Researcher: The target is the bacterial bifunctional purine biosynthesis protein PurH, possibly just one domain: MEALIYAWKAVSVLKSNAIAIAKKDSVLGLGCGQTSRIDAVQLALWKAKKFGHDLTDSVCASDGFFPFRDCIDTLAKNGISAIIQPGGSKNDAECISACNELNIAMVFTGFRHFKH

The starting nanobody, numbered sequentially along its chain, is: QVQLVESGGGSVQAGGSLRLSCAASGSPLSRYNIGWFRQAPGKEREGVAALIPVLDRTYYANSVKGRFTVSLDNAKNTVYLQMNSLKPEDTALYYCAATLVFDEGSLKPEGFDYWGQGTQVTVSA

Co-folded model of the target and the binder:
């Protein structure tokens, strides 16, 4: 199973706002129940690092859209190379630009209404 | 940046098979949504198939489903389109395309950033 699909399935069962960081067949960190998306990102990263995981080329799933590029920038600084998220922010263009600048793969799920 | 070069086009009788290749350089295709598109004379470019390696998923236009198969060889950084049971209506210029940021399942040409030059496929009755 590709890591990005694995992370997407993992985040779907968490309380919003939720972030999962994963590699092949392994969840490295989870952040959930946060009032902001960036806080969920920081929590997931903190937990992954706390357990000594190497995050290089790991992937991130988000159960809700990223409202700004700050989540993308933070994930990139920590070695994340692919992202899956619903999309639907008025700032999607900013997030797209960040991914292209930082050479990060990003998938907008065509199922964002499916998950709401 | 990724650069794409298609090959494998040619002429074939209806019912025949061809395999198209799209060799990539500059970046690993495994990071991209990779699509095959085609354009017949006087028609708009249309999506044929897509492969999304990061999701391990493939998508096919209804007109080719069951006849065409897309695959990726990571070692050669090359994507293939196996075309079986070809019909005269499959005659077109075939393009390989790739994009880093994409809507899952979209076969719209507007969603793809990088394009090859195309390879001609001609299917005679």
């Amino acid at each position: 199973m590709e890591a990005l699909i694995y992370a997407w399935k993992a985040v779907s069962v968490l309380k919003s706002n939720a972030i999962a960081i994963a590699k092949k067949d392994s969840v490295l960190g989870l952040g959930c129940g946060q009032t902001s998306r960036i806080d969920a990102v920081q929590l997931a990263l903190w937990k992954a690092k706390k357990f000594g995981h190497d995050l290089t080329d790991s992937v991130c799933a988000s159960d809700g859209f990223f409202p700004f590029r700050d989540c993308i920038d933070t994930l990139a600084k920590n070695g994340i190379s692919a992202i899956i998220q619903p999309g639907g922010s008025k700032n999607d263009a900013e997030c797209i630009s960040a991914c292209n600048e930082l050479n990060i793969a990003m998938v907008f799920t065509g199922f964002r209404h499916f998950k709401h | 940046q990724v650069q794409l070069v298609e090959s494998g086009g040619g002429s074939v009788q209806a019912g025949g098979s061809l395999r198209l290749s799209c060799a990539a350089s500059g970046s690993p295709l495994s990071r991209y949504n990779i699509g095959w598109f085609r354009q017949a004379p006087g028609k708009e470019r249309e999506g044929v198939a897509a492969l999304i390696p990061v999701l391990d998923r493939t998508y096919y236009a209804n007109s080719v489903k069951g006849r065409f198969t897309v695959s990726l060889d990571n070692a050669k950084n090359t994507v293939y389109l196996q075309m079986n049971s070809l019909k005269p209506e499959d005659t077109a210029l075939y393009y390989c395309a790739a994009t880093l940021v994409f809507d899952e399942g979209s076969l719209k040409p507007e969603g793809f950033d990088y394009w090859g030059q195309g390879t001609q496929v001609t299917v005679s009755a």

Modeller: Every structure and outcome here is a computed prediction rather than a laboratory measurement.

Researcher: What does L100G do in the binder's CDR3?

Modeller: It scores below the starting design, our incumbent. The leucine rests against target N103, and its backbone hydrogen-bonds to that of target M106. Glycine gives no reliable pose, perhaps because it removes that packing and loosens the loop.

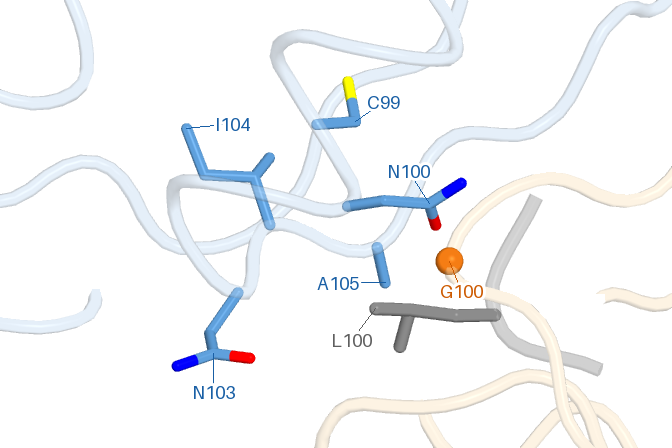
L100G near target N103 and A105, with the old side chain gray, the new one orange and target residues blue. Throughout, dashed lines are the polar contacts of just the one model drawn; the text goes by what most predictions agree on, which may be fewer bonds.

Researcher: And L100I?

Modeller: Predicted affinity is lower again, and the docking is uncertain. Isoleucine is just as hydrophobic but branches closer to the backbone, so leucine's shape probably matters beside target N103.

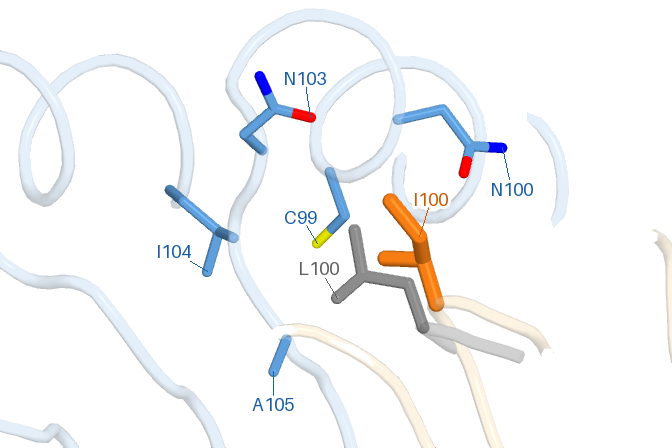
L100I beside target N103, I104 and A105.

Researcher: How does D103P in CDR3 fare?

Modeller: It underperforms in silico. The aspartate only grazes target F108, yet proline leaves no convincing pose. Its ring may distort a stretch where binder F102 and E104 pair with the target's backbone.

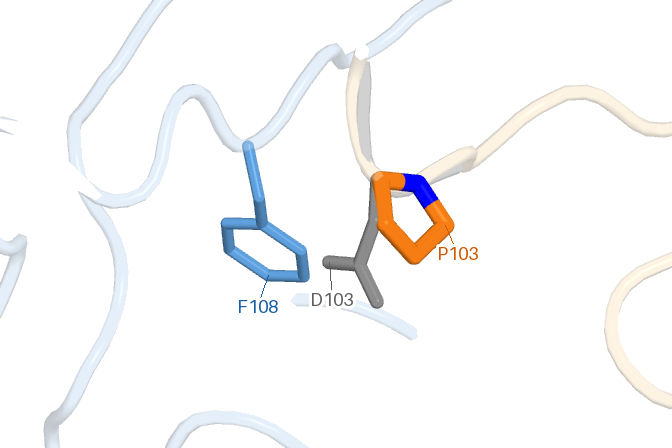
D103P next to target F108.

Researcher: What about V101W in the same loop?

Modeller: Computed binding goes down. The valine nestles against target I96, M106 and F108, a hydrophobic patch between helix and strand. The tryptophan design cannot be placed confidently, which suggests too little room for its rings.

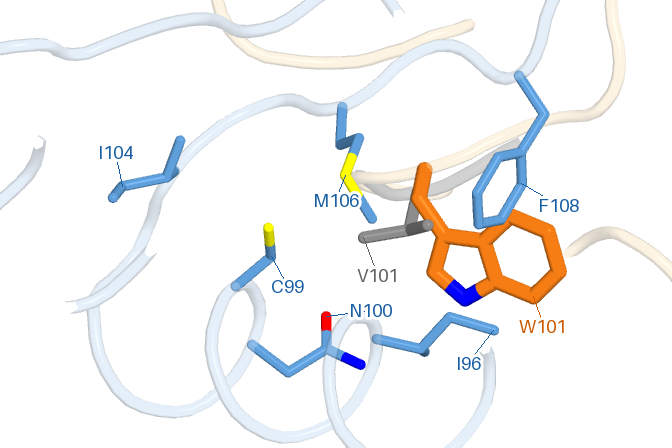
V101W laid onto the earlier design's pose, among target I96, M106 and F108.

Researcher: What happens with E104K, also in CDR3?

Modeller: It is expected to reduce affinity. The glutamate lies against target V107 and makes a backbone hydrogen bond with target F108. With lysine the pose becomes doubtful; a positive charge may suit this largely nonpolar spot poorly.

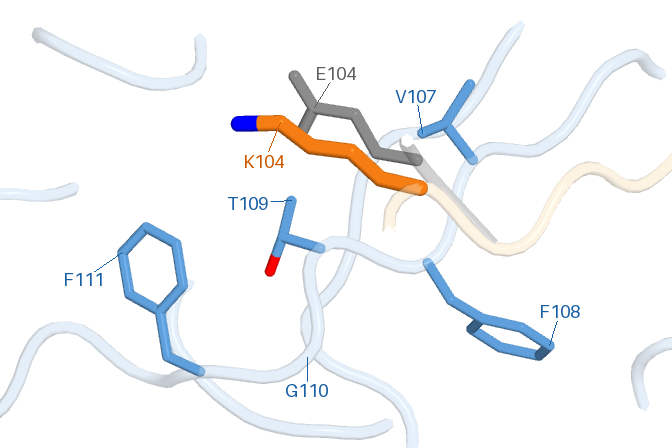
E104K beside target V107, F108 and T109.

Researcher: And R31V in CDR1?

Modeller: That scores below the incumbent. The arginine donates a hydrogen bond to the backbone of target N103. Valine's side chain cannot do so, which may be why no dependable pose emerges.

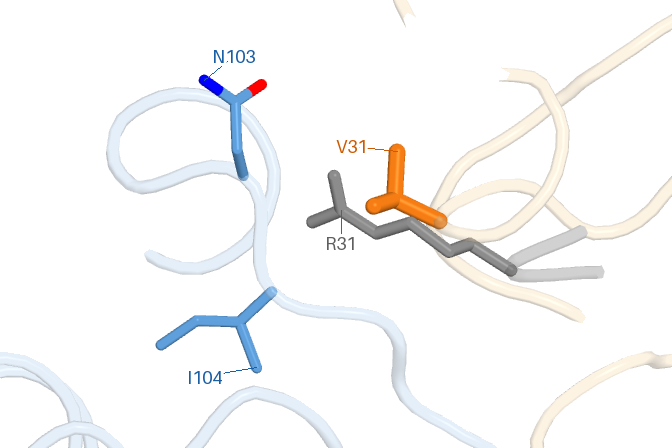
R31V near target N103 and I104.

Researcher: What does D103N do?

Modeller: It outperforms the starting design in silico and becomes the incumbent. Asparagine only brushes target F108, as aspartate does, so the contacts don't explain the gain. Shedding a charge near an aromatic ring while staying small and polar may help.

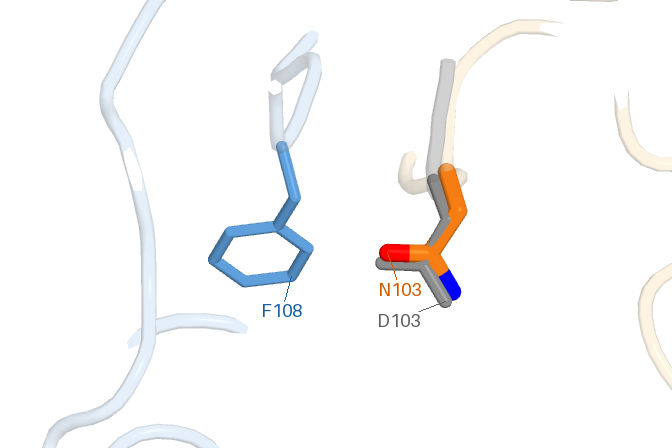
D103N alongside target F108.

Researcher: With that carried forward, how about R31L?

Modeller: Predicted affinity is far lower. In this incumbent the arginine forms a salt bridge with target D57 as well as bonding to the backbone of target N103. Leucine has no trustworthy pose, and like valine it seems mismatched to these polar loops.

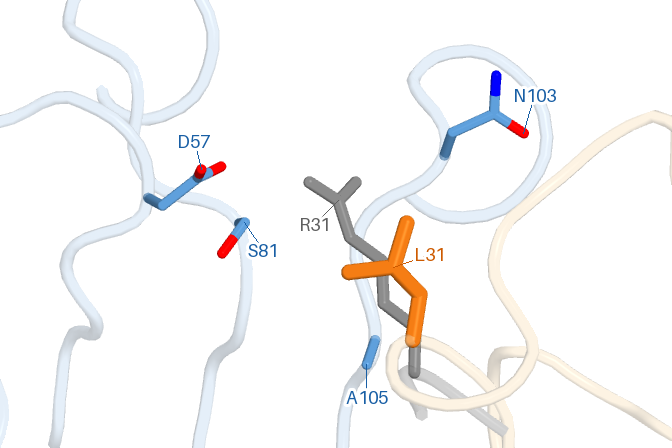
R31L near target D57, S81 and N103.

Researcher: And E104I?

Modeller: Computed binding goes up, making this the incumbent. In the D103N design, glutamate offers just its backbone bond to target F108. Isoleucine keeps that and packs against target V107 and T109, so a compact hydrophobic group appears to fit better than either charge.

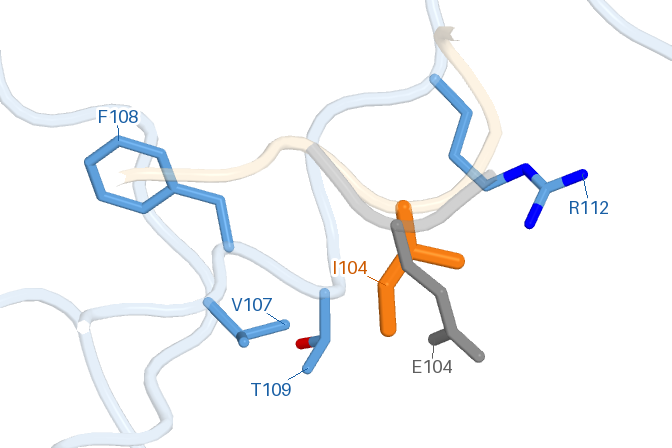
E104I beside target V107, F108 and T109.

Researcher: What about F112K, later in CDR3?

Modeller: It is expected to enhance affinity greatly, and joins D103N and E104I in the incumbent. Phenylalanine has no consistent contact, whereas lysine lies against target N100, in a helix, and hydrogen-bonds to it through a backbone atom. Elsewhere, binder N33 gains a hydrogen bond to the backbone of target M106, binder I52 meets target V107, and binder L55 meets target I84. The benefit may therefore come partly from the whole nanobody settling differently.

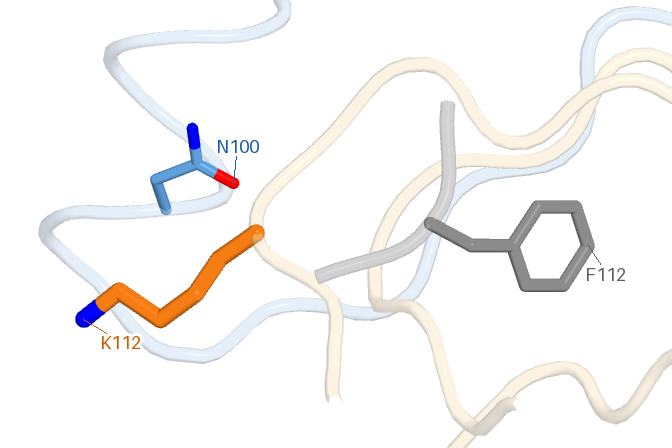
F112K near target N100, with the old binder laid onto the new pose.

Researcher: How does R31H compare with that?

Modeller: Predicted affinity is about the same, so arginine stays. The salt bridge to target D57 disappears, and histidine only skims target A105. That bridge thus looks dispensable here. Polarity may be what valine and leucine lack, although they are judged in earlier backgrounds.

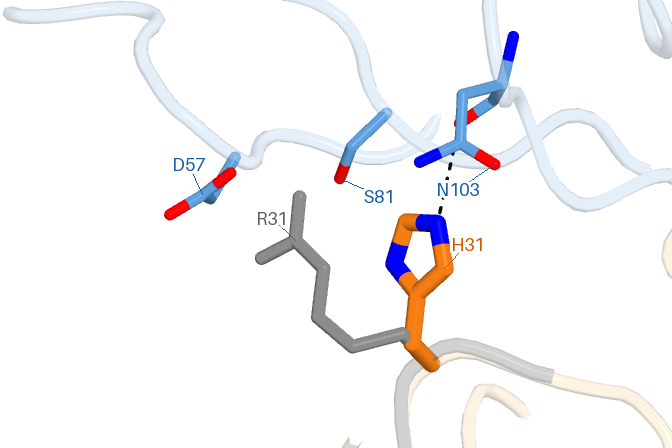
R31H near target D57, S81 and N103.

Researcher: And I104F?

Modeller: It scores far below the incumbent. Phenylalanine retains the backbone bond to target F108 and the packing on V107 but loses T109, while binder N103 slips off target F108. Hydrophobicity alone seems insufficient, and the ring is probably too bulky.

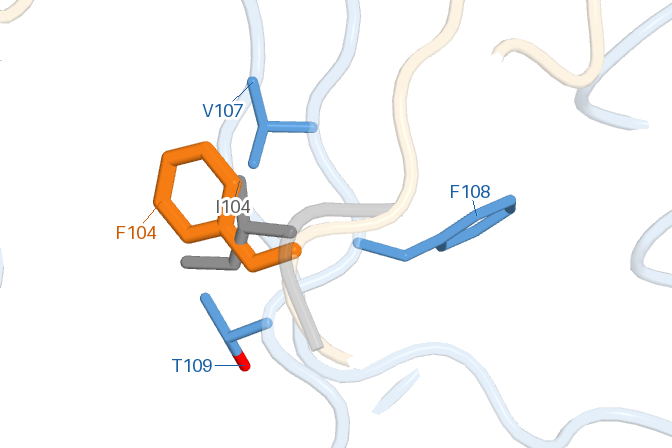
I104F beside target V107, F108 and T109.

Researcher: What does F102T do in CDR3?

Modeller: Computed binding drops sharply, although the backbone still pairs with target M106 and F108. Binder L55 gains target V107, but binder N33 loses its bond to target M106, binder V54 leaves target A82, and binder V101 leaves target C99. I infer that the phenylalanine helps hold the binding loops in position.

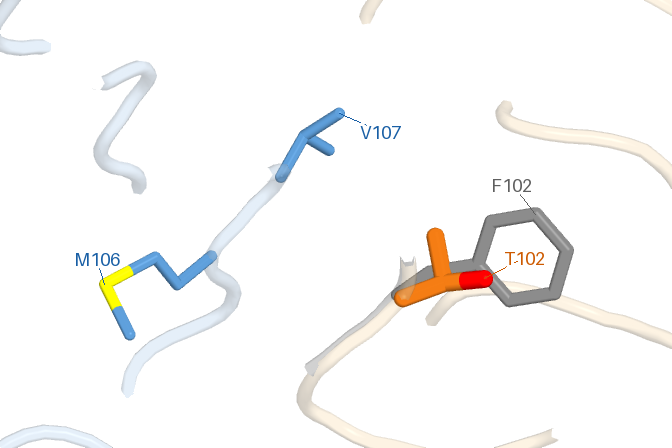
F102T near target M106 and V107.

Researcher: And Y59F in the binder's CDR2?

Modeller: It scores level with the incumbent, which keeps its tyrosine. Neither residue makes lasting contact with the target, so the hydroxyl appears to matter little.

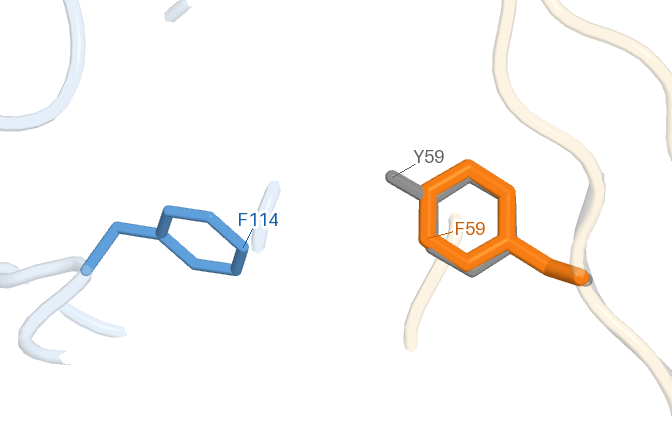
Y59F with target F114.

Researcher: What about the binder substitution N103V?

Modeller: It underperforms in silico. Valine packs on target F108, as asparagine now does, but binder V101 loses target C99 and binder E110 loses target F108. A branched, nonpolar side chain may shift the loop.

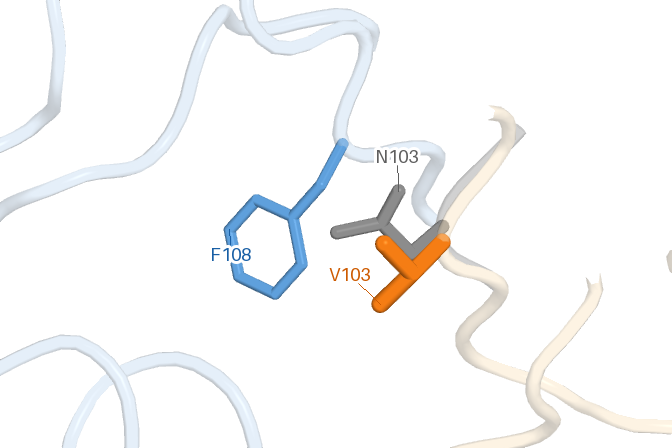
Binder N103V against target F108.

Researcher: And N103L at that position?

Modeller: Predicted affinity is much lower. Leucine also touches target F108, and binder E110 again loses that ring, though this hardly explains the size of the drop. Asparagine's neutral amide may support the loop in a way aspartate, proline, valine and leucine do not.

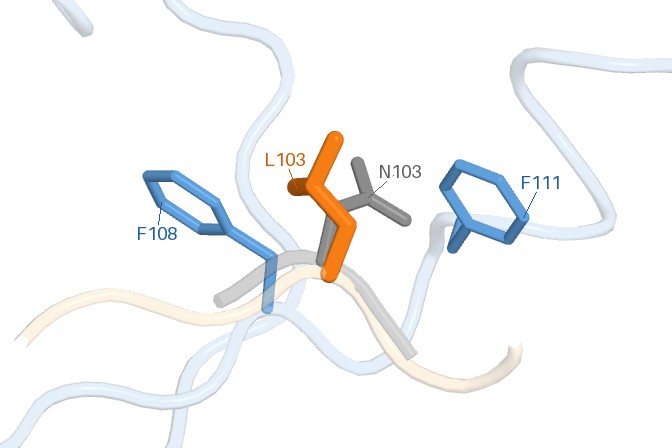
Binder N103L near target F108 and F111.

Researcher: How does F102W fare?

Modeller: It is expected to reduce affinity substantially. The backbone bonds to target M106 and F108 persist, while binder E110 parts from target F108. Since smaller threonine and larger tryptophan both do badly, phenylalanine's particular shape probably matters.

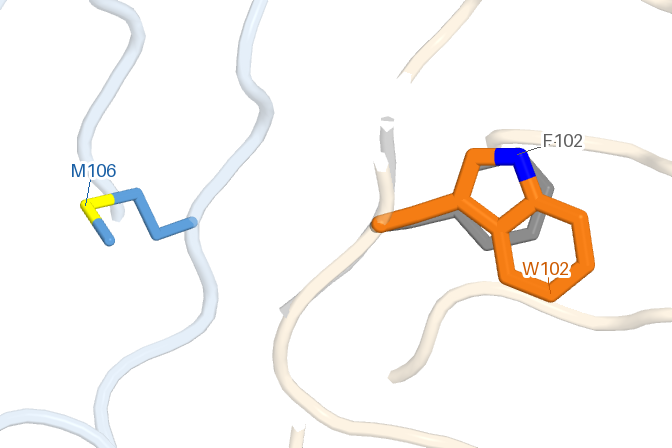
F102W beside target M106.

Researcher: Which design is best overall?

Modeller: The one combining D103N, E104I and F112K, which scores far above the start and has a confidently predicted interface: QVQLVESGGGSVQAGGSLRLSCAASGSPLSRYNIGWFRQAPGKEREGVAALIPVLDRTYYANSVKGRFTVSLDNAKNTVYLQMNSLKPEDTALYYCAATLVFNIGSLKPEGKDYWGQGTQVTVSA

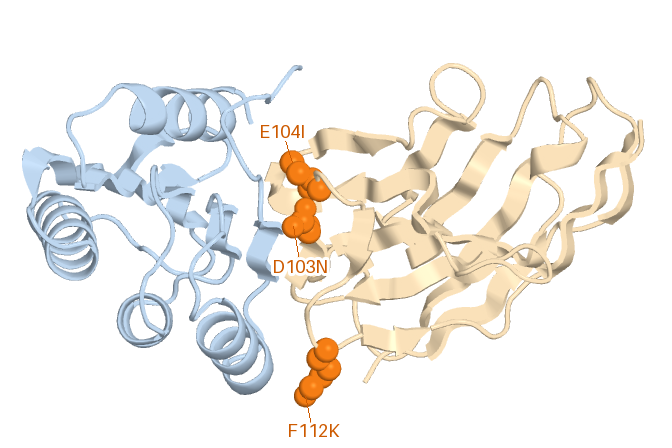
The whole final complex, with the target pale blue, the binder pale orange and side chains that differ from the start as orange spheres.

Researcher: So what does this target want from a binder?

Modeller: The predictions favor a CDR3 that pairs with the target's strand, using the backbone of binder positions 100, 102 and 104 against target M106 and F108. Along it they prefer leucine at 100, a small hydrophobic valine at 101 facing target I96, C99, M106 and F108, phenylalanine at 102, neutral polar asparagine at 103, and isoleucine at 104 against target V107 and T109. Lysine at 112 is strongly favored, reaching target N100.

In CDR1, binder N33 bonds to target M106, and position 31 accepts arginine or histidine. In CDR2, binder I52, V54 and L55 cover target V107, V59, A82, I5 and I84, though no substitution probes them.

The predictions disfavor larger rings at binder 101, 102 and 104, glycine or isoleucine at 100, threonine at 102, proline at 103, charge at 103 or 104, and aliphatic residues at 31 or 103. Even on this hydrophobic surface, they reward a close fit over added nonpolar bulk.